A nanobody against a HalOD1 output domain

One arginine stands out on an otherwise greasy helix, next to an exposed strand edge. This is our site on the HalOD1 output domain-containing protein from Halobaculum sp. DT92. Nobody has made or assayed these binders, so every structure and outcome is computed.

The target: MIVPNGGHGTRERLRTPPAHAGEVVRCDPADPDTVVDAVVEAVARASGTEPLALSPLVGVVDPDALGAVLRVATSDSTISFRYHGHDVTVRGDGRVAASDPGA

The starting nanobody: QVQLVESGGSLVQPGGSLRLSCAASGRTSSTKVIGWFRQAPGKEREFVAAIVLDSDILNYADSAKGRFTLSRDNTKNTVYLQMNSLKPDDTAVYYCAAALSIEGVFSPDGYDYWGQGTQVTVSS

Structure prediction before any mutation:
């Protein structure tokens, strides 16, 4: 499980992400800055690229439009778009993941 | 001033696939969202999926996630709903709709223009 277990206090071993990592990054969907940060982080992890080396998200997706959708989304809603060659998924409960669309 | 025409509804067996099309015409430049809704007999119209056009932000109902996929062809002013792994519960009239704002993306009340619908029937 790649979801953090911060409440347990014991660490058994590091998990290696899969080669096409869909590692979840958490955000507060009501806070647009956390959404942007989570999207950039998820894509950075999936691509092996430093966050500062990615093109700005605002050049690819309108953050006001994304925020507007998230304000009205339910926790079960799935929102997705493309960024930096990856399919990004944002769930209404704040889970963000990026995957390589090539399969 | 936006006209929407759905096509592609059909009778299909469970597990089958269909692709619905929504062709938009008229004064489409102010349209921000194209959405798909469905209405089964005796039920209210429910959200299936929608695309926010400026950034291609895709939105799916939980019942559609993993089975239905939105795409579009800007040269034909057409949005597609690819429906796979169809189940009898997917039987409904499917409606395409257009909205001038994003705020109502998940609710029929947020949409300004509607097509006449296309029937999808999933039955053995």
């Amino acid at each position: 499980m790649i979801v953090p277990n911060g409440g347990h206090g014991t660490r058994e071993r590091l998990r290696t992400p899969p080669a096409h990592a869909g590692e979840v990054v958490r955000c507060d969907p009501a806070d647009p800055d956390t959404v942007v940060d989570a999207v950039v982080e998820a894509v950075a992890r999936a691509s092996g690229t430093e966050p500062l080396a990615l093109s700005p998200l605002v050049g690819v997706v309108d953050p006001d439009a994304l925020g507007a959708v998230l304000r009205v989304a339910t926790s079960d809603s799935t929102i997705s778009f493309r960024y930096h060659g990856h399919d990004v998924t944002v769930r209404g409960d704040g889970r963000v993941a990026a995957s390589d669309p090539g399969a | 001033q936006v006209q929407l025409v759905e096509s592609g509804g059909s009778l299909v067996q469970p597990g089958g696939s269909l692709r619905l099309s929504c062709a938009a015409s008229g004064r489409t430049s102010s349209t921000k969202v194209i959405g798909w809704f469905r209405q089964a007999p005796g039920k209210e119209r429910e959200f299936v999926a929608a695309i926010v056009l400026d950034s291609d932000i895709l939105n799916y109902a939980d019942s559609a996630k993993g089975r239905f996929t939105l795409s579009r062809d800007n040269t034909k002013n057409t949005v597609y709903l690819q429906m796979n792994s169809l189940k009898p519960d997917d039987t409904a009239v499917y409606y395409c709709a257009a909205a001038l704002s994003i705020e109502g993306v998940f609710s029929p009340d947020g949409y300004d223009y509607w097509g006449q619908g296309t029937q999808v029937t999933v039955s053995s």

That arginine is the target's Arg71, its helix includes Ala65 through Val72, and its strand includes Thr78 through Phe81. Mutations are always in the binder, numbered sequentially, and the residues they touch are the target's. Each step is compared with the running best, initially the starting nanobody.

Step 1. We begin with p.Asn59Gln/p.Ile102Leu/p.Phe106Tyr. Asn59 in CDR2 grazes Val69, Thr78 and Ile79. In CDR3, Ile102 rests on Ala65, Ala68 and Val69, and Phe106 on Val69, Val72 and Ala73. The variant is far inferior by the score, with no reliable pose. Tyrosine's hydroxyl may suit that nonpolar patch poorly, but any of the three could be responsible.

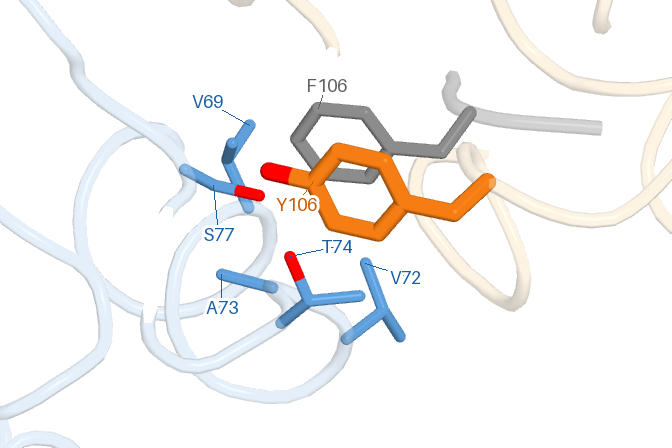
Here p.Phe106Tyr appears beside target Val69, Val72 and Ala73, with the old side chain gray, the new orange and the target blue. In every panel, a dashed line is a polar contact in that particular model; the text follows the consensus of the predictions, so the two can differ.

Step 2. Next comes p.Ile57Arg/p.Leu58Val/p.Asn59Phe/p.Phe106Lys. In CDR2, Ile57 lies against Val61, Ala65 and Leu66, and Leu58 pairs backbones with Ser80. Asn59 skims the strand, and Phe106 covers the helix. By the score this is greatly inferior, and no dependable complex emerges. Two charges on greasy surfaces are a plausible cause.

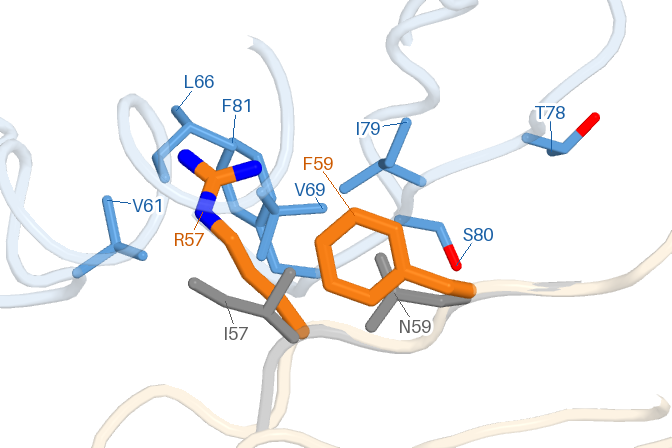
Overlaid on the earlier pose, p.Ile57Arg/p.Asn59Phe appears with target Val61, Leu66 and Ile79.

Step 3. Now p.Asn59Gln alone lengthens the amide that brushes Val69, Thr78 and Ile79. The result is inferior. Glutamine presses against Val69, so perhaps the extra carbon pushes a polar group into a tight, nonpolar spot.

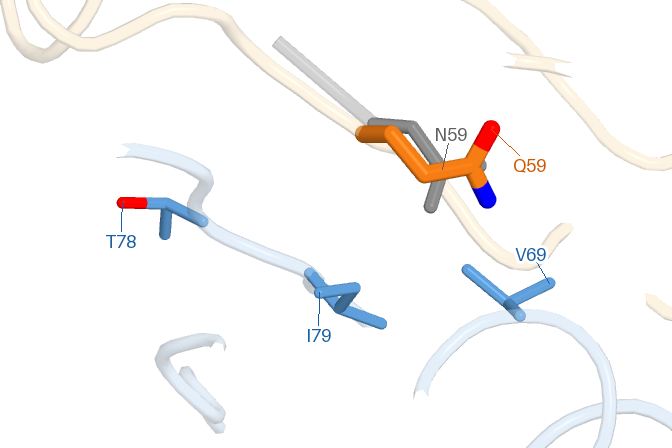
We see p.Asn59Gln among target Val69, Thr78 and Ile79.

Step 4. Consider p.Ser55Arg/p.Asn59Glu/p.Ile102Thr/p.Phe106Tyr. Ser55 in CDR2 touches Val61 and hydrogen-bonds to the backbone of target Asp62, while the other three meet Val69. The score puts this far below the running best. Its placement is uncertain, possibly because so much polarity now surrounds that valine.

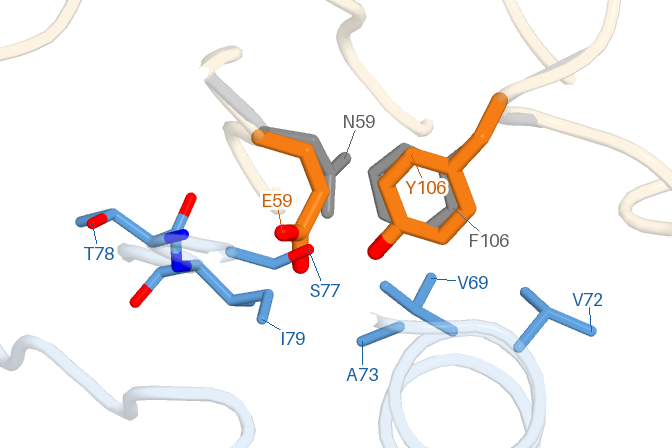
On the earlier pose, p.Asn59Glu/p.Phe106Tyr appears near target Val69, Val72 and Thr78.

Step 5. We turn to p.Val52Gln/p.Asp56Gly/p.Leu58Tyr/p.Glu103Phe. In CDR2, Val52 grazes Ala65 and Val69, Asp56 grazes Ser80 and Phe81, and Leu58 pairs with Ser80. Glu103 in CDR3 forms a salt bridge with Arg71. This design is much inferior and cannot be placed confidently. Phenylalanine cannot keep the salt bridge, which may contribute.

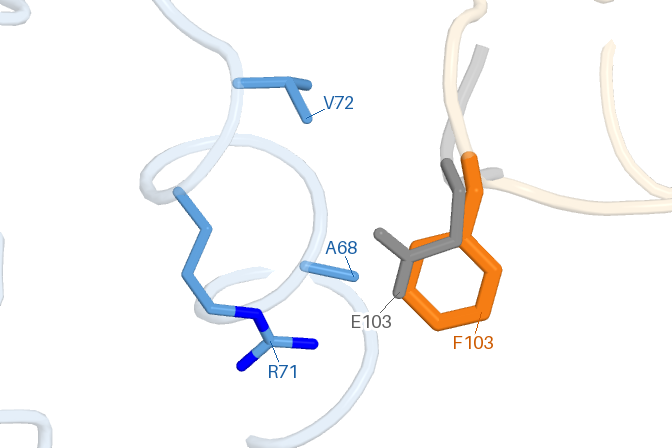
Overlaid on the earlier pose, p.Glu103Phe faces target Ala68, Arg71 and Val72.

Step 6. Take p.Val52Ile/p.Ile57Met/p.Asn59Ser/p.Phe106Trp. Val52 and Asn59 make only glancing contacts, Ile57 sits on Val61, Ala65 and Leu66, and Phe106 on Val69, Val72 and Ala73. The variant is superior by the score and becomes the running best. Ile52 settles against Val69, Met57 extends to Ile79 and Phe81, and Trp106 adds Ser77 and Ile79. Ser59 hydrogen-bonds to the backbone of Thr78, while binder Tyr60 loses its bond there. Fuller packing between helix and strand probably helps, though the four mutations share the credit.

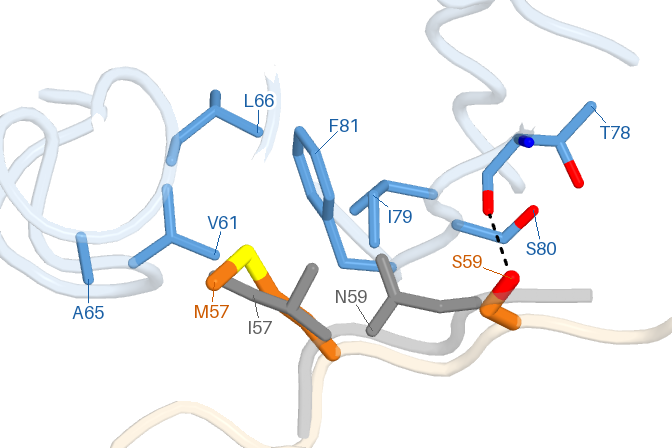
The pair p.Ile57Met/p.Asn59Ser appears with target Leu66, Thr78, Ile79 and Phe81.

Step 7. With p.Ser55Glu we replace the serine that began against Val61 and the backbone of target Asp62. This proves superior, and we carry it forward. The pose shifts, Glu55 lies against Ala65, and Trp106 leaves Ile79. Glu55 also sits near target Asp62, and the binder's own Asp62 approaches target Asp76. Like charges should repel, so the contacts do not readily explain the gain.

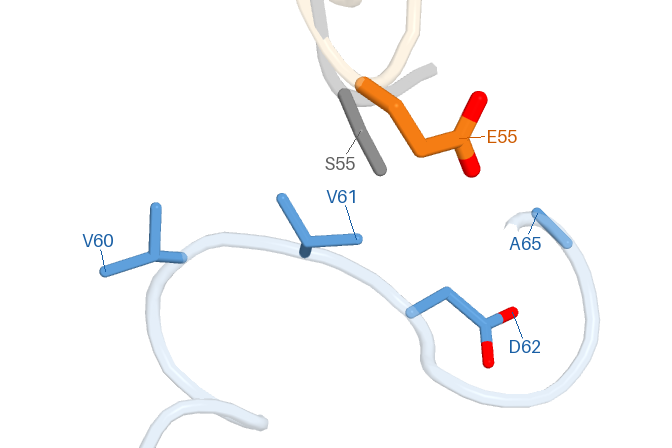
We see p.Ser55Glu beside target Val61, Asp62 and Ala65.

Step 8. The mutations are p.Leu58Lys/p.Ile102Val/p.Val105Tyr. Leu58 pairs with Ser80, Ile102 now rests on Ala65 and Val69, and Val105 in CDR3 just reaches Val69. The outcome is far inferior, without a trustworthy pose. Shrinking one side chain and enlarging another may spoil the fit of CDR3 on the helix.

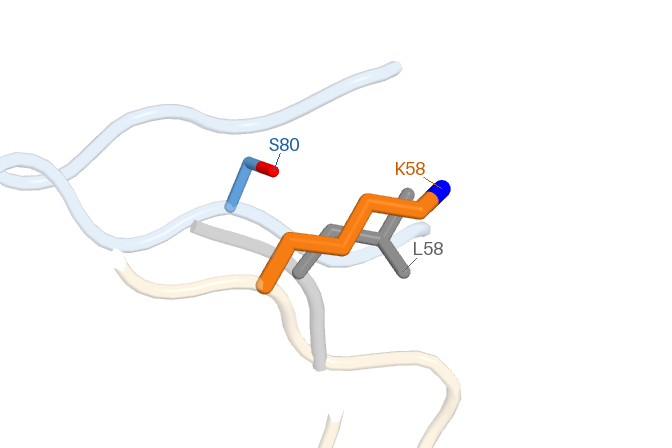
Here p.Leu58Lys appears opposite target Ser80.

Step 9. Next is p.Val33Ile/p.Leu58Lys/p.Ser59Asn/p.Trp106Phe. Val33 in CDR1 has no lasting contact, Leu58 and Ser59 bond to the strand, and Trp106 covers Val69, Val72, Ala73 and Ser77. By the score, it is markedly inferior. In a shifted pose, Ile33 stays clear, while Lys58 and Phe106 keep their predecessors' partners. Asn59 trades the Thr78 bond for contact with Ile79, binder Tyr60 regains its Thr78 bond, and Ile102 loses Val69. Looser helix packing may matter, though these changes hardly explain so large a drop.

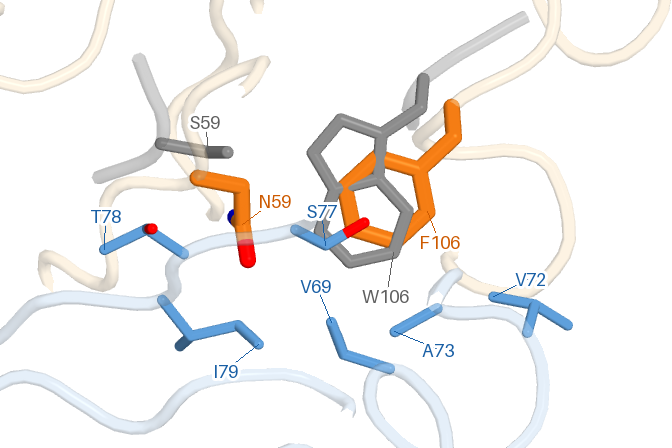
The pair p.Ser59Asn/p.Trp106Phe appears with target Val69, Val72, Thr78 and Ile79.

Step 10. Within CDR2 we try p.Ile52Pro/p.Glu55Pro/p.Leu58Glu/p.Ser59Tyr. The outgoing residues touch Val69, Ala65, Ser80 and Thr78, respectively. This one is far inferior, and its binding mode is unresolved. Two prolines could distort the loop, and tyrosine may crowd the strand.

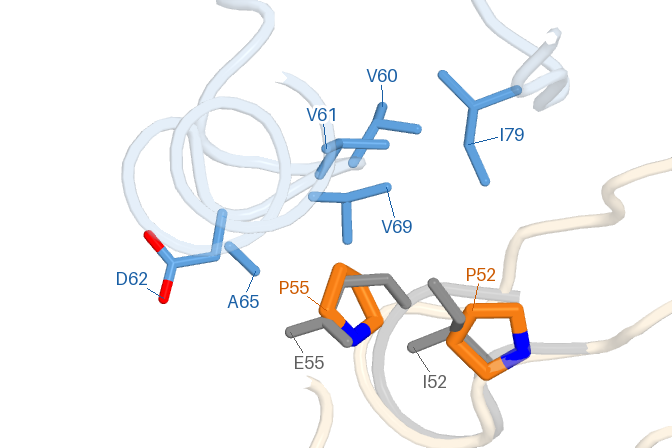
On the earlier pose, p.Ile52Pro/p.Glu55Pro appears near target Asp62, Ala65 and Val69.

Step 11. Now consider p.Asp54Glu/p.Leu58Gln/p.Gly104Val. Asp54 in CDR2 and Gly104 in CDR3 have no steady partners, and Leu58 pairs with Ser80. The score rates this superior, making it the running best. Gln58 keeps the backbone bond, and the other two still lack steady contacts. The interface offers no explanation, though an effect on loop shape is conceivable.

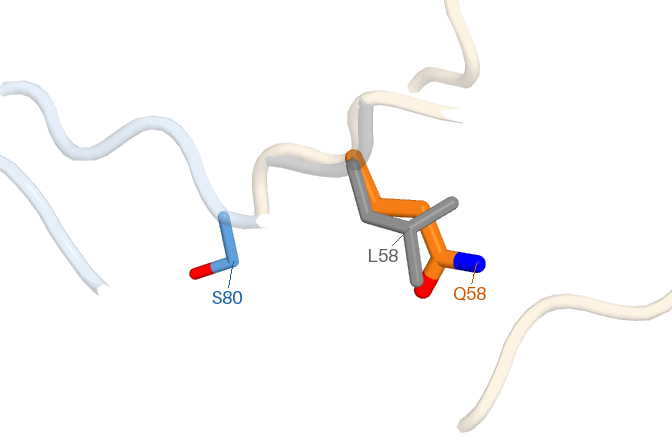
We see p.Leu58Gln opposite target Ser80.

Step 12. We move to p.Met57Ile/p.Gln58Arg/p.Ser59Asn/p.Trp106Tyr. Met57 spans helix and strand, Gln58 and Ser59 bond to the strand backbone, and Trp106 covers the helix end. The design is heavily inferior, with no credible pose. It plausibly surrenders both packing and a hydrogen bond.

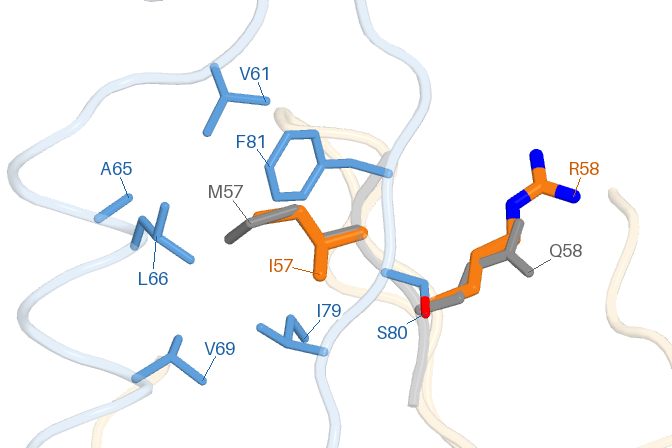
Overlaid on the earlier pose, p.Met57Ile/p.Gln58Arg appears with target Leu66, Ser80 and Phe81.

Step 13. Take p.Glu55Tyr/p.Asp56Leu/p.Ile102Tyr. Glu55 lies on Ala65 near target Asp62, Asp56 skims Ser80 and Phe81, and Ile102 touches Ala65 and Val69. The variant is far inferior by the score. Yet Tyr55 meets Val61, Asp62 and Ala65, Tyr102 adds Ala68, and binder Val105 settles on Val69. Leu56 only grazes Ser80, and the binder's framework Lys65 leaves Thr78. Added contact evidently need not mean better fit, and the cause remains unclear.

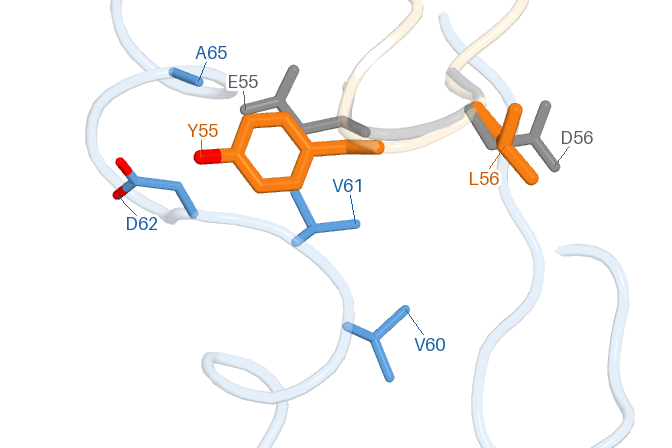
The pair p.Glu55Tyr/p.Asp56Leu appears beside target Val61, Asp62 and Ala65.

Step 14. On its own, p.Ser59Arg replaces the hydroxyl that bonds to the backbone of Thr78. The result is drastically inferior, and no convincing complex forms. As with glutamine earlier, a long side chain seems to lack room here.

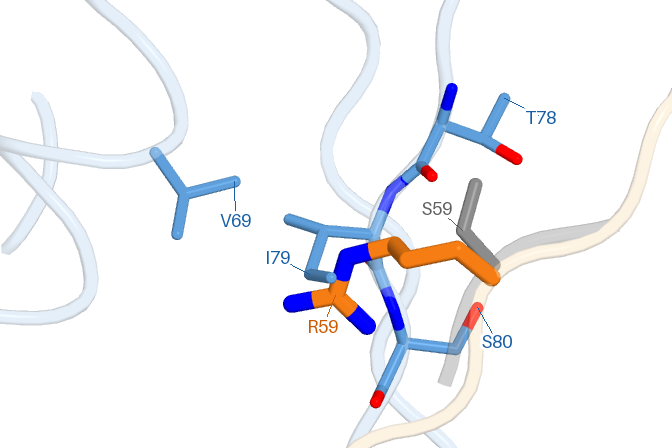
On the earlier pose, p.Ser59Arg appears among target Val69, Thr78 and Ile79.

Step 15. Next comes p.Glu55Asp/p.Asp56Ile/p.Ile102Phe. Glu55 and Ile102 both touch Ala65, Ile102 also meets Val69, and Asp56 brushes the strand. This comes out inferior. Ile56 reaches Val60 and Val61, Phe102 adds Ala68, and Trp106 regains Ile79, but Asp55 loses steady contact. The shorter acid or the bulkier ring could be responsible.

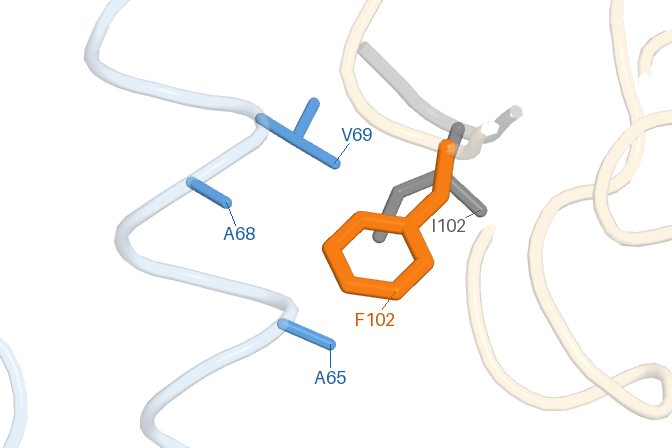
Here p.Ile102Phe faces target Ala65, Ala68 and Val69.

Step 16. We try p.Asp56Leu/p.Met57Leu/p.Glu103Phe. Asp56 skims the strand, Met57 reaches from Val61 to Phe81, and Glu103 touches Ala68 while pairing with Arg71. By the score it is much inferior, with no secure placement. The salt bridge is again removed, and branched leucine may lack methionine's reach.

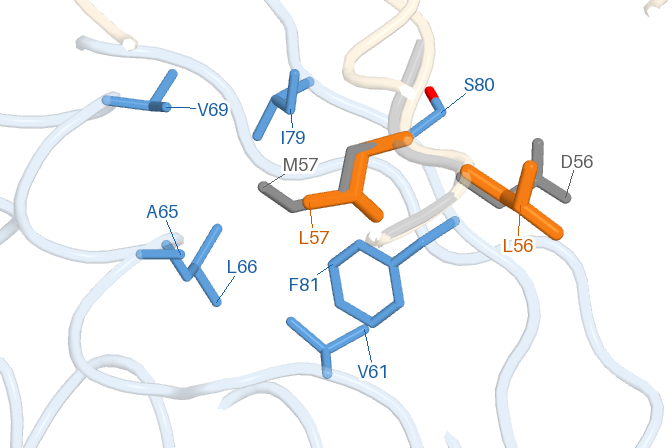
Overlaid on the earlier pose, p.Asp56Leu/p.Met57Leu appears with target Val61, Leu66 and Phe81.

Step 17. The mutation p.Gln58Leu restores the original residue where glutamine pairs with Ser80. The two designs are about equal, and the running best keeps glutamine. Leucine makes the same bond, as expected of a backbone contact. The gain in step 11 therefore probably comes from position 54, position 104 or both.

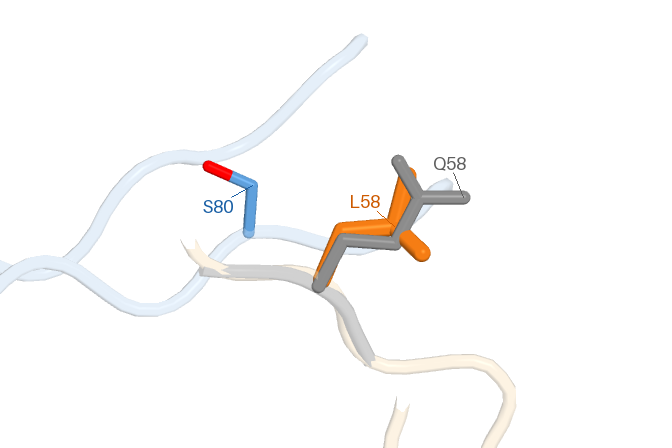
We see p.Gln58Leu opposite target Ser80.

Step 18. With p.Trp106His we alter the ring covering Val69, Val72, Ala73 and Ser77. The score finds this far inferior, and the pose is no longer reliable. Histidine is probably too small and polar for a patch that accepts phenylalanine and tryptophan.

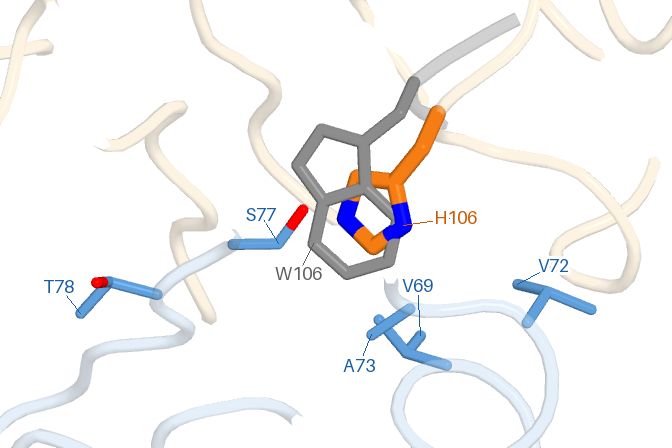
Here p.Trp106His appears beside target Val69, Val72, Ala73 and Ser77.

The overall best comes from step 11 and carries p.Val52Ile/p.Asp54Glu/p.Ser55Glu/p.Ile57Met/p.Leu58Gln/p.Asn59Ser/p.Gly104Val/p.Phe106Trp. It is far superior to the start by the score, and its interface is confidently predicted.

Its sequence: QVQLVESGGSLVQPGGSLRLSCAASGRTSSTKVIGWFRQAPGKEREFVAAIILEEDMQSYADSAKGRFTLSRDNTKNTVYLQMNSLKPDDTAVYYCAAALSIEVVWSPDGYDYWGQGTQVTVSS

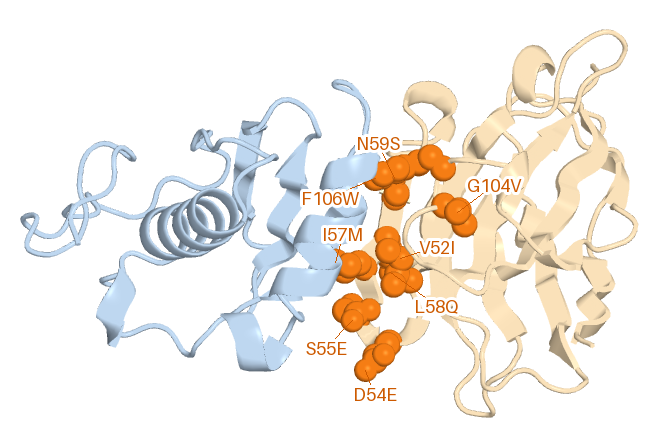
The whole final complex shows the target in pale blue, the binder in pale orange and the mutated side chains as orange spheres.

So what does this target want? The predictions favor nonpolar cover for its helix: a large aromatic at binder position 106, a long, flexible side chain at 57 reaching across to the strand, and isoleucine at 102. Along the strand, they favor a backbone bond from position 58, where leucine and glutamine serve equally, and a small serine at 59. The best design also keeps Glu103 opposite target Arg71, although that bridge is never tested alone. Glutamate is preferred to serine at 55, despite the neighboring acid.

The clearest things to avoid are long side chains at binder position 59 and histidine at 106. Charges on the greasy patches, prolines in CDR2 and aromatic rings at 102 also fare poorly in the predictions, but are seen only alongside other mutations.